# Reading the interface of a minibinder against a PurC-like domain

The starting design is a 65-residue minibinder, modelled with its second helix and several loops against a purine catabolism PurC-like domain-containing protein from Microbacteriaceae.

Target sequence: MEAPMPATLSQLLAHPEFGLSAITPATVGDRDAPLSWAHSSELADPTPFLSPGQILLVTRVPEDVEPYVARLVTHGIAGLGFGTEVVCDGPPEALVEACTRGGLALFAVPYRTPFIAIARFVADRVAADAYARNI

Starting binder: PRRYRRLTVEEAREEFGEAFDRELDEVFGPDFVVPPEVEDKMYFVYYPDTDELRFDNGFRQPPNQ

Backbone model:
């Protein structure tokens, strides 16, 4: 029996029910780093409400994407999920380029996948890992 | 503009008891228990005009933004 694994972006992306699609290449960011939570916010600077290791889920981003991405990377955000077909069909090209250059993993979340389901998945994995460490 | 109060999990649980349990069940399903590791990252919003307590998923209420 292998030791429990922490929640990771790799596990989230592989979860068949969510239909997530990686947008940046696998080498961008660290898909195996432990996740701590998944938060949604469409503030221009959401980092006061975030902690390192979180995933940020959004349906739109500020027009000036370069400083936005830089703030998320500096704050230790593990990945950015863009909800499609709510405001836009997909993330702007400028966001994709900024994430690739800045080292922030970017993925698409289909309209049918509620952000809350992603948050539940991450929370359950965090709890399961914490429990396994304490037995 | 709709009035609201943003609450921590601790505040929402203490202030609303059974309504907190119902909202948590409705949003996450009946078997979800807030893990201690994520509790300080979760928030709730209370709307006095309709007496509603709702989990804050980030899309509900940015009226001061």
């Amino acid at each position: 029996m292998e030791a429990p694994m922490p929640a990771t972006l790799s596990q989230l992306l592989a979860h068949p029910e969510f239909g997530l699609s990686a947008i940046t290449p696998a080498t961008v960011g660290d898909r195996d780093a432990p996740l701590s939570w998944a938060h949604s916010s469409e503030l221009a600077d959401p980092t006061p409400f975030l902690s390192p290791g979180q995933i940020l889920l959004v349906t739109r981003v500020p027009e000036d994407v370069e400083p936005y991405v830089a703030r998320l990377v500096t704050h230790g955000i593990a990945g950015l999920g863009f909800g499609t077909e709510v405001v836009c069909d997909g993330p702007p090209e400028a966001l994709v380029e900024a994430c690739t250059r800045g080292g922030l993993a970017l993925f698409a979340v289909p309209y049918r996948t509620p952000f809350i389901a992603i948050a539940r998945f991450v929370a359950d994995r965090v709890a399961a890992d914490a429990y396994a460490r304490n037995i | 503009p709709r009035r609201y109060r943003r609450l921590t999990v601790e505040e929402a649980r203490e202030e609303f008891g059974e309504a907190f349990d119902r909202e948590l069940d409705e949003v996450f399903g009946p078997d979800f228990v807030v893990p201690p590791e994520v509790e300080d990252k979760m928030y709730f919003v209370y709307y006095p005009d309709t007496d509603e307590l709702r989990f804050d998923n980030g899309f509900r209420q940015p009226p001061n933004q």

Binder V27, F28, F32, P35, E37 and V38 line the target's helical surface from I116 to A130. Binder V38, K41, M42 and F55 gather around target W37, while binder N57 and F59 reach target S40.

All structures and outcomes here are computed predictions, and none has been confirmed by experiment. Each variant applies its swaps to the reference, the best binder so far.

## 1. V45→F, G58→P, R60→Y

With V45→F, G58→P and R60→Y, the variant is predicted to bind worse than the start. Binder G58 only grazes target S40, and the other two positions have no lasting contact. The variant cannot be placed reliably, so contacts do not explain the loss.

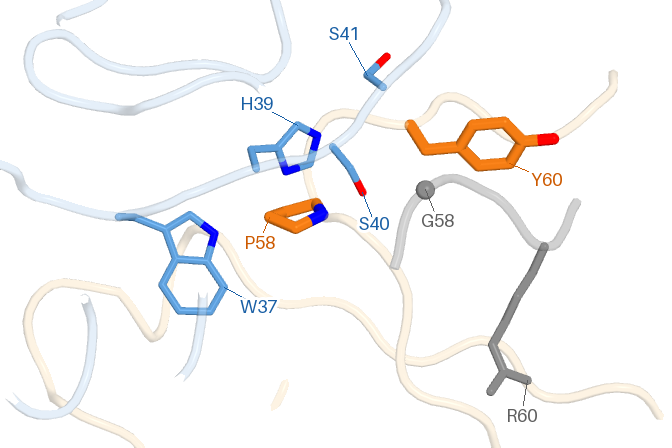
G58→P and R60→Y, overlaid on the earlier pose near target H39 and S40, with old side chains gray, new ones orange and target residues blue. Dashes in these pictures mark polar contacts in a single prediction; the description keeps to bonds found in a majority of the models.

## 2. V38→L, R60→Y, Q61→N

Computed binding goes down with V38→L, R60→Y and Q61→N. Of these, only V38 sits in the interface, against target W37, A123 and V126. The longer leucine may fit that space less well, but the pose is uncertain and no swap is isolated.

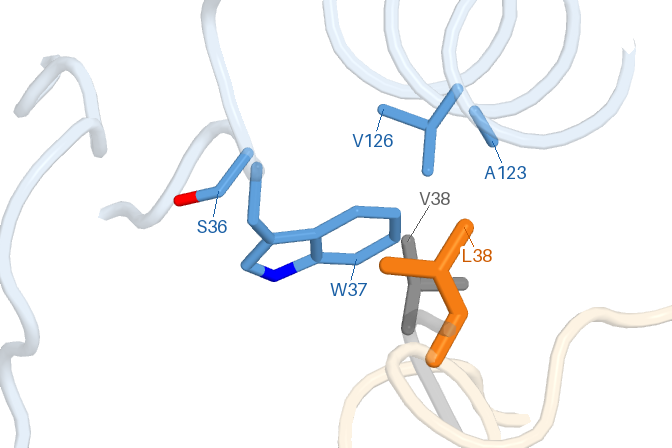
V38→L among target W37, A123 and V126.

## 3. F28→W, E37→T

Together, F28→W and E37→T are expected to hurt. Binder F28 rests on target I116 and R120, and binder E37 on target V126 and A130. Tryptophan could crowd the first site and threonine fall short of the second, though no dependable pose shows either.

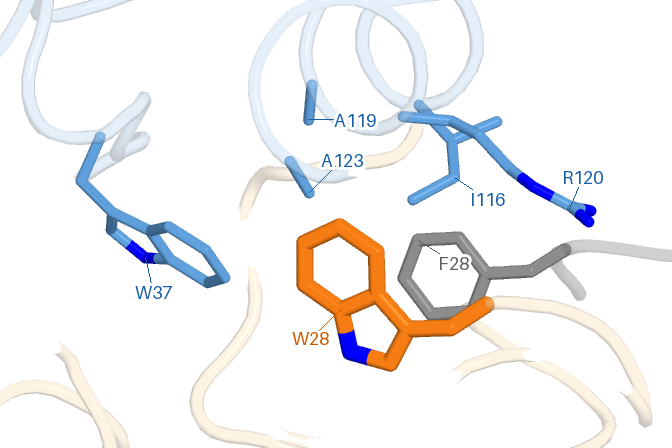
F28→W beside target W37, I116 and R120.

## 4. R6→I, E37→P, F59→R

The combination R6→I, E37→P and F59→R is computed to be unfavorable. In the reference, binder R6 brushes target F49, binder E37 meets the target helix, and binder F59 covers target S40 and F115. The variant's placement is unclear, and so is the responsible swap.

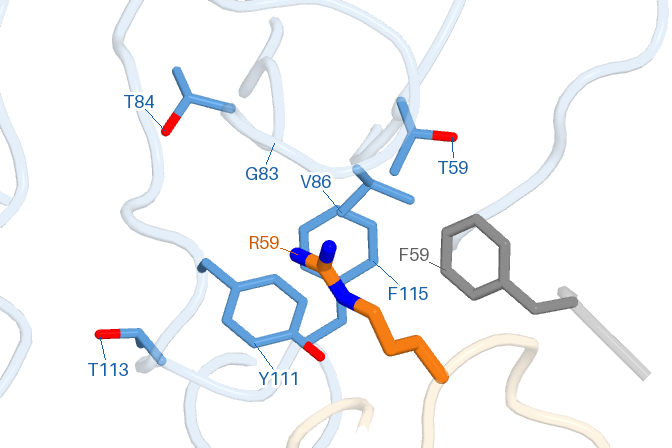
F59→R, overlaid on the earlier pose near target Y111 and F115.

## 5. G58→P, F59→R

With G58→P and F59→R, computed binding goes up, and this variant becomes the reference. Where glycine skimmed target S40, the proline ring lies against target S40, S41, E42 and F115. Binder R59 gives up phenylalanine's packing and finds no steady partner here.

The binder also shifts, bringing its Y4 and R6 onto target L43 and its Y43 onto target H39. The broader packing plausibly explains the gain. Both swaps appeared in losing variants, so a group's outcome need not describe each member.

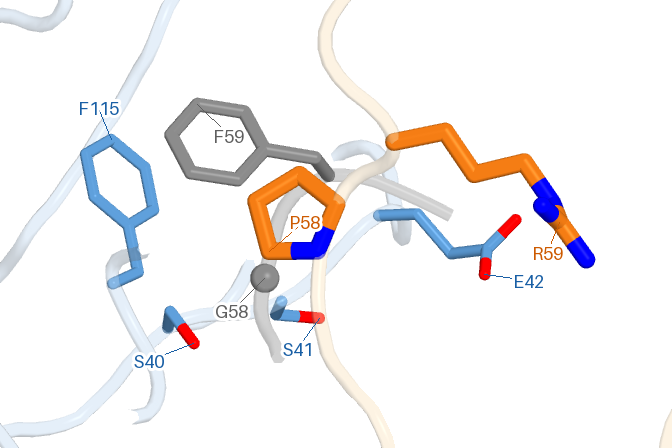
G58→P and F59→R near target S40, E42 and F115, with the old binder overlaid on the new pose.

## 6. R6→I, E18→D, F55→Y

R6→I, E18→D and F55→Y are expected to help, and all three carry forward. Binder Y55 keeps target I116 but trades target W37 for H39. Binder I6 loses target L43 here and retains target F49, a natural nonpolar partner, while binder D18 stays out of contact.

Binder F28 gains target W37, and binder Y43 adds hydrogen bonds to target H39 and S41. These may outweigh the polar contacts lost, including a salt bridge from binder R54 to target E42.

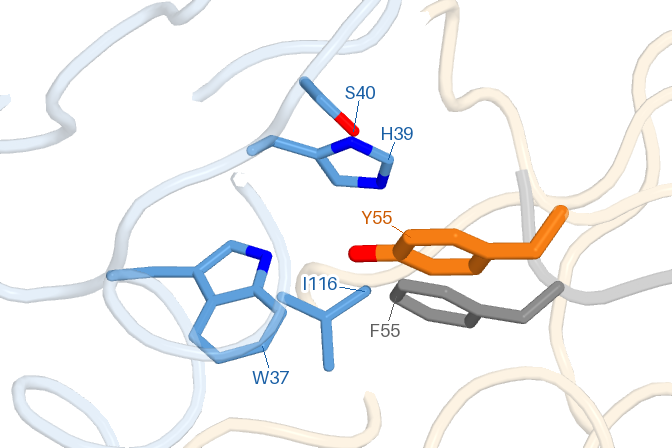
F55→Y among target W37, H39 and I116.

## 7. D56→E, R59→E, Q61→H

Computed binding goes down sharply with D56→E, R59→E and Q61→H. In the current reference, binder R59 nestles against target G83, Y111 and F115 and hydrogen-bonds to the backbone of target T84, V109, P110 and T113. Binder D56 hydrogen-bonds along target S40, S41 and E42.

Glutamate cannot replace arginine as a donor to backbone carbonyls, and it may be too long at position 56. Both reasons are inferences, since no reliable pose emerges.

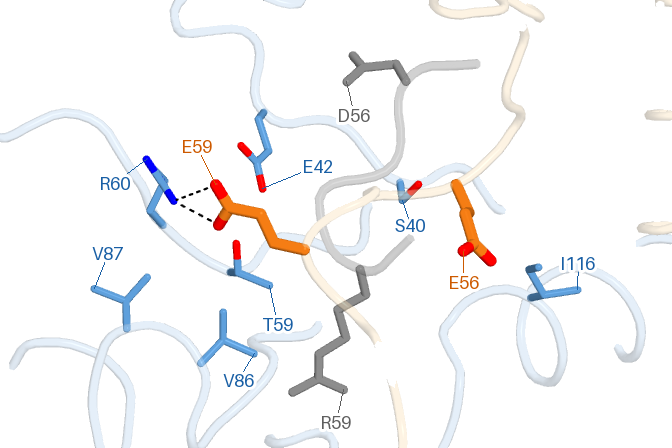
R59→E and D56→E near target S40, E42 and T59.

## 8. K41→A, N57→D, R59→K

A variant carrying K41→A, N57→D and R59→K is predicted to bind far worse. Alanine shortens a side chain that lay on target S36 and W37, whereas binder N57 had only glancing contacts. Lysine keeps arginine's charge but lacks its flat, branched array of donors. Charge alone may therefore be insufficient, although the new pose is unresolved.

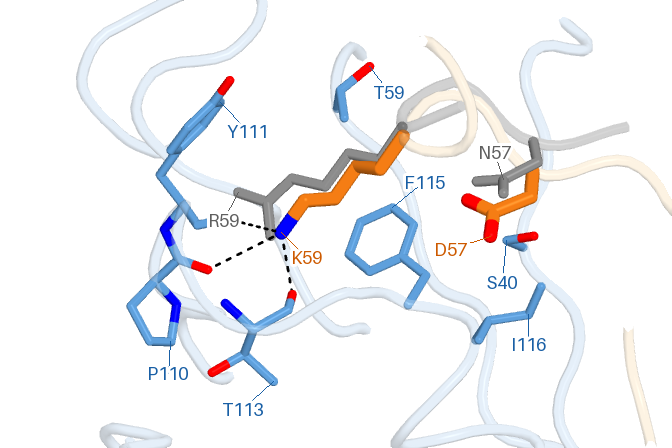
R59→K and N57→D near target S40, Y111 and F115.

## 9. E37→P, K41→V, Q61→N

E37→P, K41→V and Q61→N are computed to be strongly unfavorable, leaving no trustworthy placement. Proline may constrain the binder loop facing target V126 and A130, and valine may lack lysine's reach across target S36 and W37. Binder Q61 had no regular contact to lose.

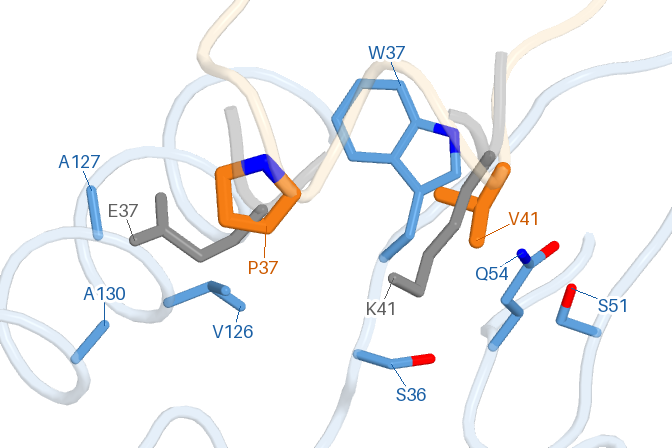
K41→V and E37→P, overlaid on the earlier pose near target W37, V126 and A130.

## 10. D56→P, R60→Y, Q61→N

Combining D56→P, R60→Y and Q61→N is expected to hurt badly. Among these positions only D56 engages the target, along S40 to E42. Proline offers neither a carboxylate nor a backbone NH, making it the natural suspect, but the pose is too uncertain to confirm this.

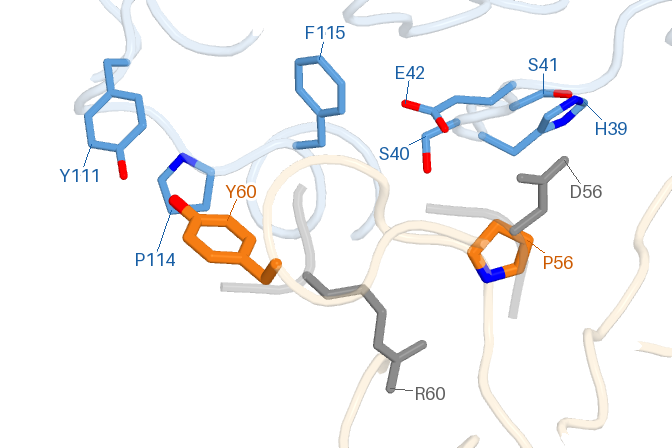
D56→P and R60→Y near target S41, E42 and F115.

## 11. V38→L, D56→P

With V38→L and D56→P, computed binding goes down steeply. Binder P56 keeps the backbone hydrogen bond to target S40 but loses those to target S41 and E42. Binder Y43 also loses its bonds to target H39 and S41, suggesting that the disruption spreads. Leucine may contribute too, since it lets go of target V126.

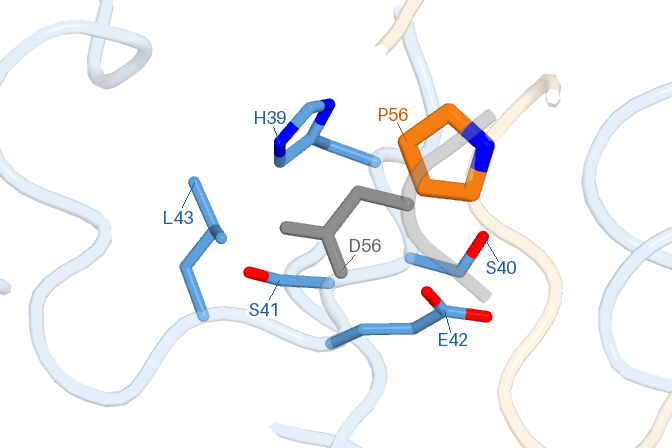
D56→P beside target S40, S41 and E42.

## 12. E37→P, D56→P

The pair E37→P and D56→P is predicted to bind much worse. Again, binder P56 holds only target S40, while binder P37 retains target V126 without A130. Target H39 loses its hydrogen bond with binder Y43 and its packing with binder Y55. New contact between binder N57 and target I116 apparently cannot compensate.

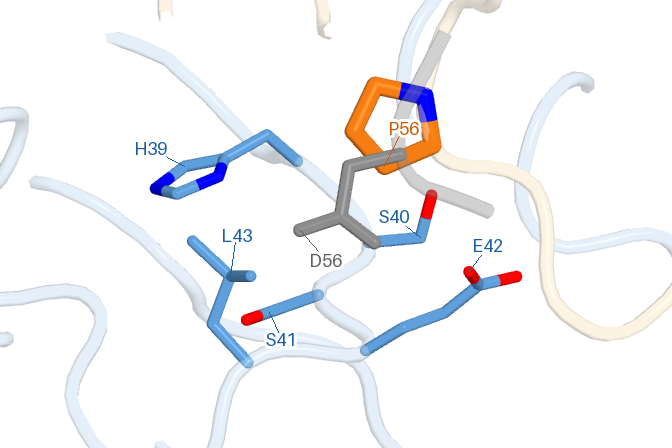
D56→P along target H39 through L43.

## 13. D21→R, D56→P

D21→R with D56→P is computed to be highly unfavorable. Binder position 21 stays outside the interface, so this is the clearest sign that losing aspartate's bonds to target S41 and E42 is costly. Packing rearranges too: binder F32 and P35 gain target W37, but binder F28 leaves target I116 and binder F32 leaves target R120.

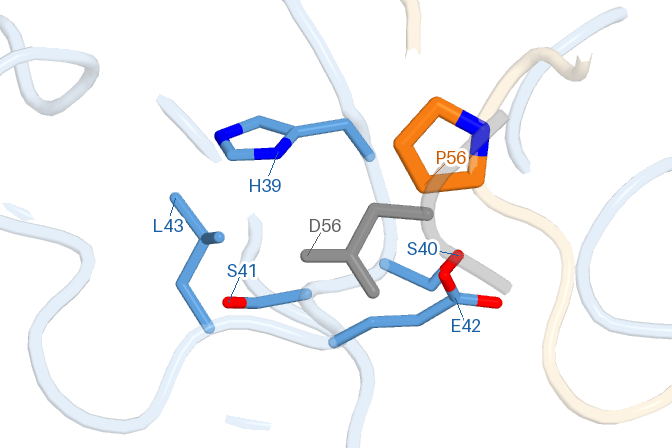
D56→P facing target S40, S41 and E42.

## 14. F32→Y, N57→D, Q61→N

With F32→Y, N57→D and Q61→N, the design is predicted to bind better and becomes the reference. Tyrosine preserves the ring's contact with target R120 and adds packing and a hydrogen bond to target D124, whose carboxylate suits a hydroxyl donor.

Binder D57 settles against target S40 as binder P58 leaves it, and binder E37 gains target A127. Binder N61 has no stable partner. The tyrosine bond is an attractive explanation, but the credit belongs to the group.

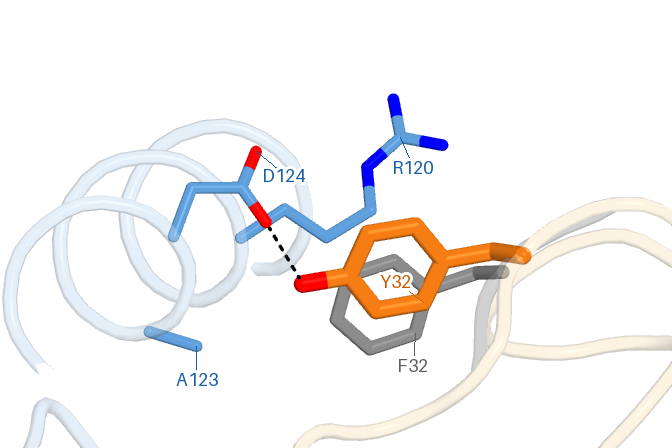
F32→Y beside target R120, A123 and D124.

## 15. Y4→A, F28→Q, R59→Y

Y4→A, F28→Q and R59→Y are expected to hurt greatly. Alanine removes the ring lying on target L43, and glutamine replaces the one against target W37, I116 and R120. Tyrosine is unlikely to reproduce arginine's bonds to the target backbone. Without a credible pose, any of these could be responsible.

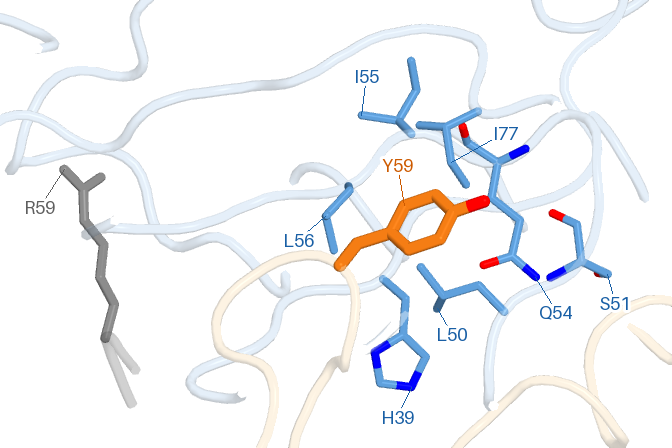
R59→Y, overlaid on the earlier pose with target H39, L50 and Q54.

## 16. Y32→D, E37→L, R59→E

Computed binding goes far down with Y32→D, E37→L and R59→E. The binder adopts a different pose: its D32 has no persistent contact, its L37 lands on target Y111, and its E59 merely brushes target F49. Repulsion from target D124 and the loss of arginine's hydrogen bonds could both disfavor the earlier arrangement.

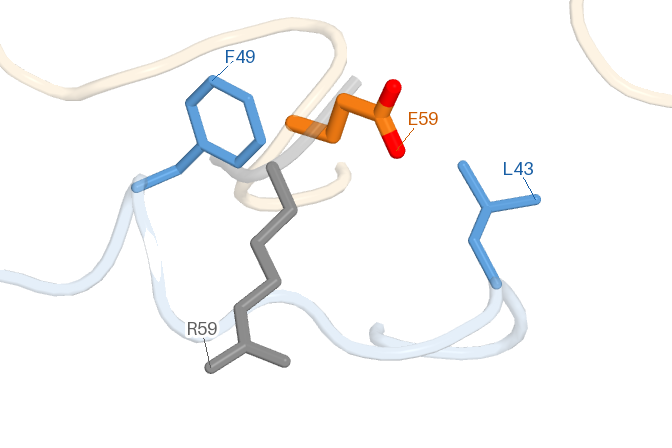
R59→E near target L43 and F49, with the old binder overlaid on the new pose.

## 17. K41→P, D56→P

K41→P and D56→P are computed to be unfavorable. Binder P41 keeps target W37 and adds target Q54. Binder P56 leans on target H39 and E42, yet its only hydrogen-bond partner is target S40. Binder E37 also releases target V126. A regained salt bridge between binder R54 and target E42 may help explain why the drop is milder than in other D56→P variants.

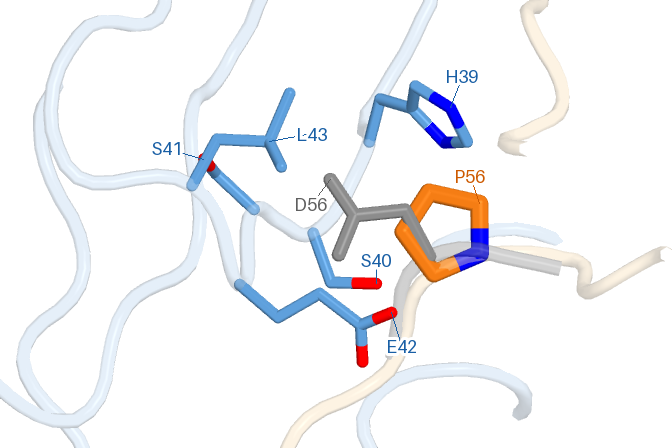
D56→P with target H39, S40 and E42.

## 18. P35→A, V38→L, Y55→F

The variant with P35→A, V38→L and Y55→F is predicted to bind far worse. Alanine may loosen the binder loop over target A123 and A127, leucine adds bulk beside target W37, and phenylalanine removes a hydroxyl near target H39. These modest chemical changes together leave no convincing pose, and their effects cannot be separated.

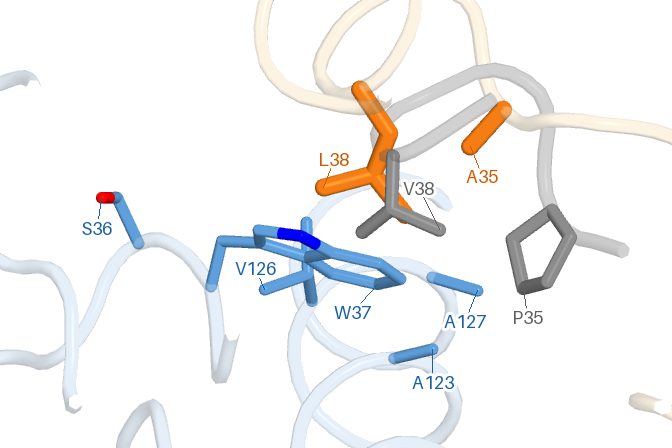
V38→L and P35→A near target W37, A123 and A127.

## The final design and what the target favors

Variant 14 is the best overall and is predicted to bind far better than the start, with a confidently modelled interface. It carries R6→I, E18→D, F32→Y, F55→Y, N57→D, G58→P, F59→R and Q61→N.

Final binder: PRRYRILTVEEAREEFGDAFDRELDEVFGPDYVVPPEVEDKMYFVYYPDTDELRYDDPRRNPPNQ

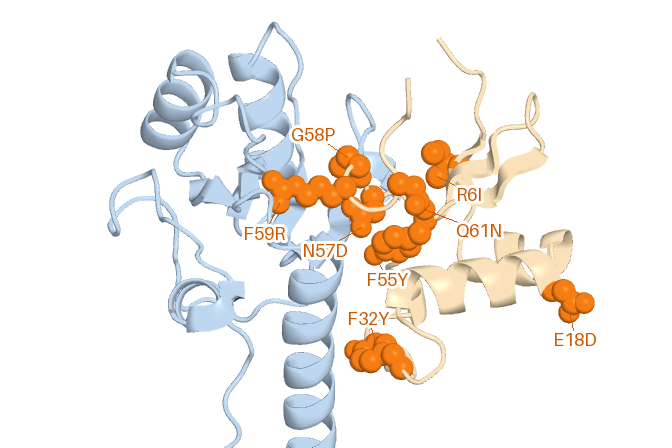
The final complex, with the target pale blue, the binder pale orange and side chains that differ from the start as orange spheres.

The predictions favor nonpolar packing over target W37 and the neighboring helix, supplied by binder V27, F28, P35, V38 and M42. They also favor binder Y32 reaching target D124 and binder Y55 bridging target H39 and I116. Binder Y4, I6 and Y43 cover the patch formed by target L43 and F49.

In the binder's last loop, the favored pattern is a short hydrogen-bond acceptor, D56, along target S40 to E42, a rigid P58 against target F115, and R59 donating to the target backbone.

The clearest swap to avoid is D56→P, even though it removes a negative charge close to target E42. Every variant that replaces binder R59, F28, E37 or K41, or introduces V38→L, is also predicted to bind worse. These swaps always come with others, so their individual costs remain uncertain.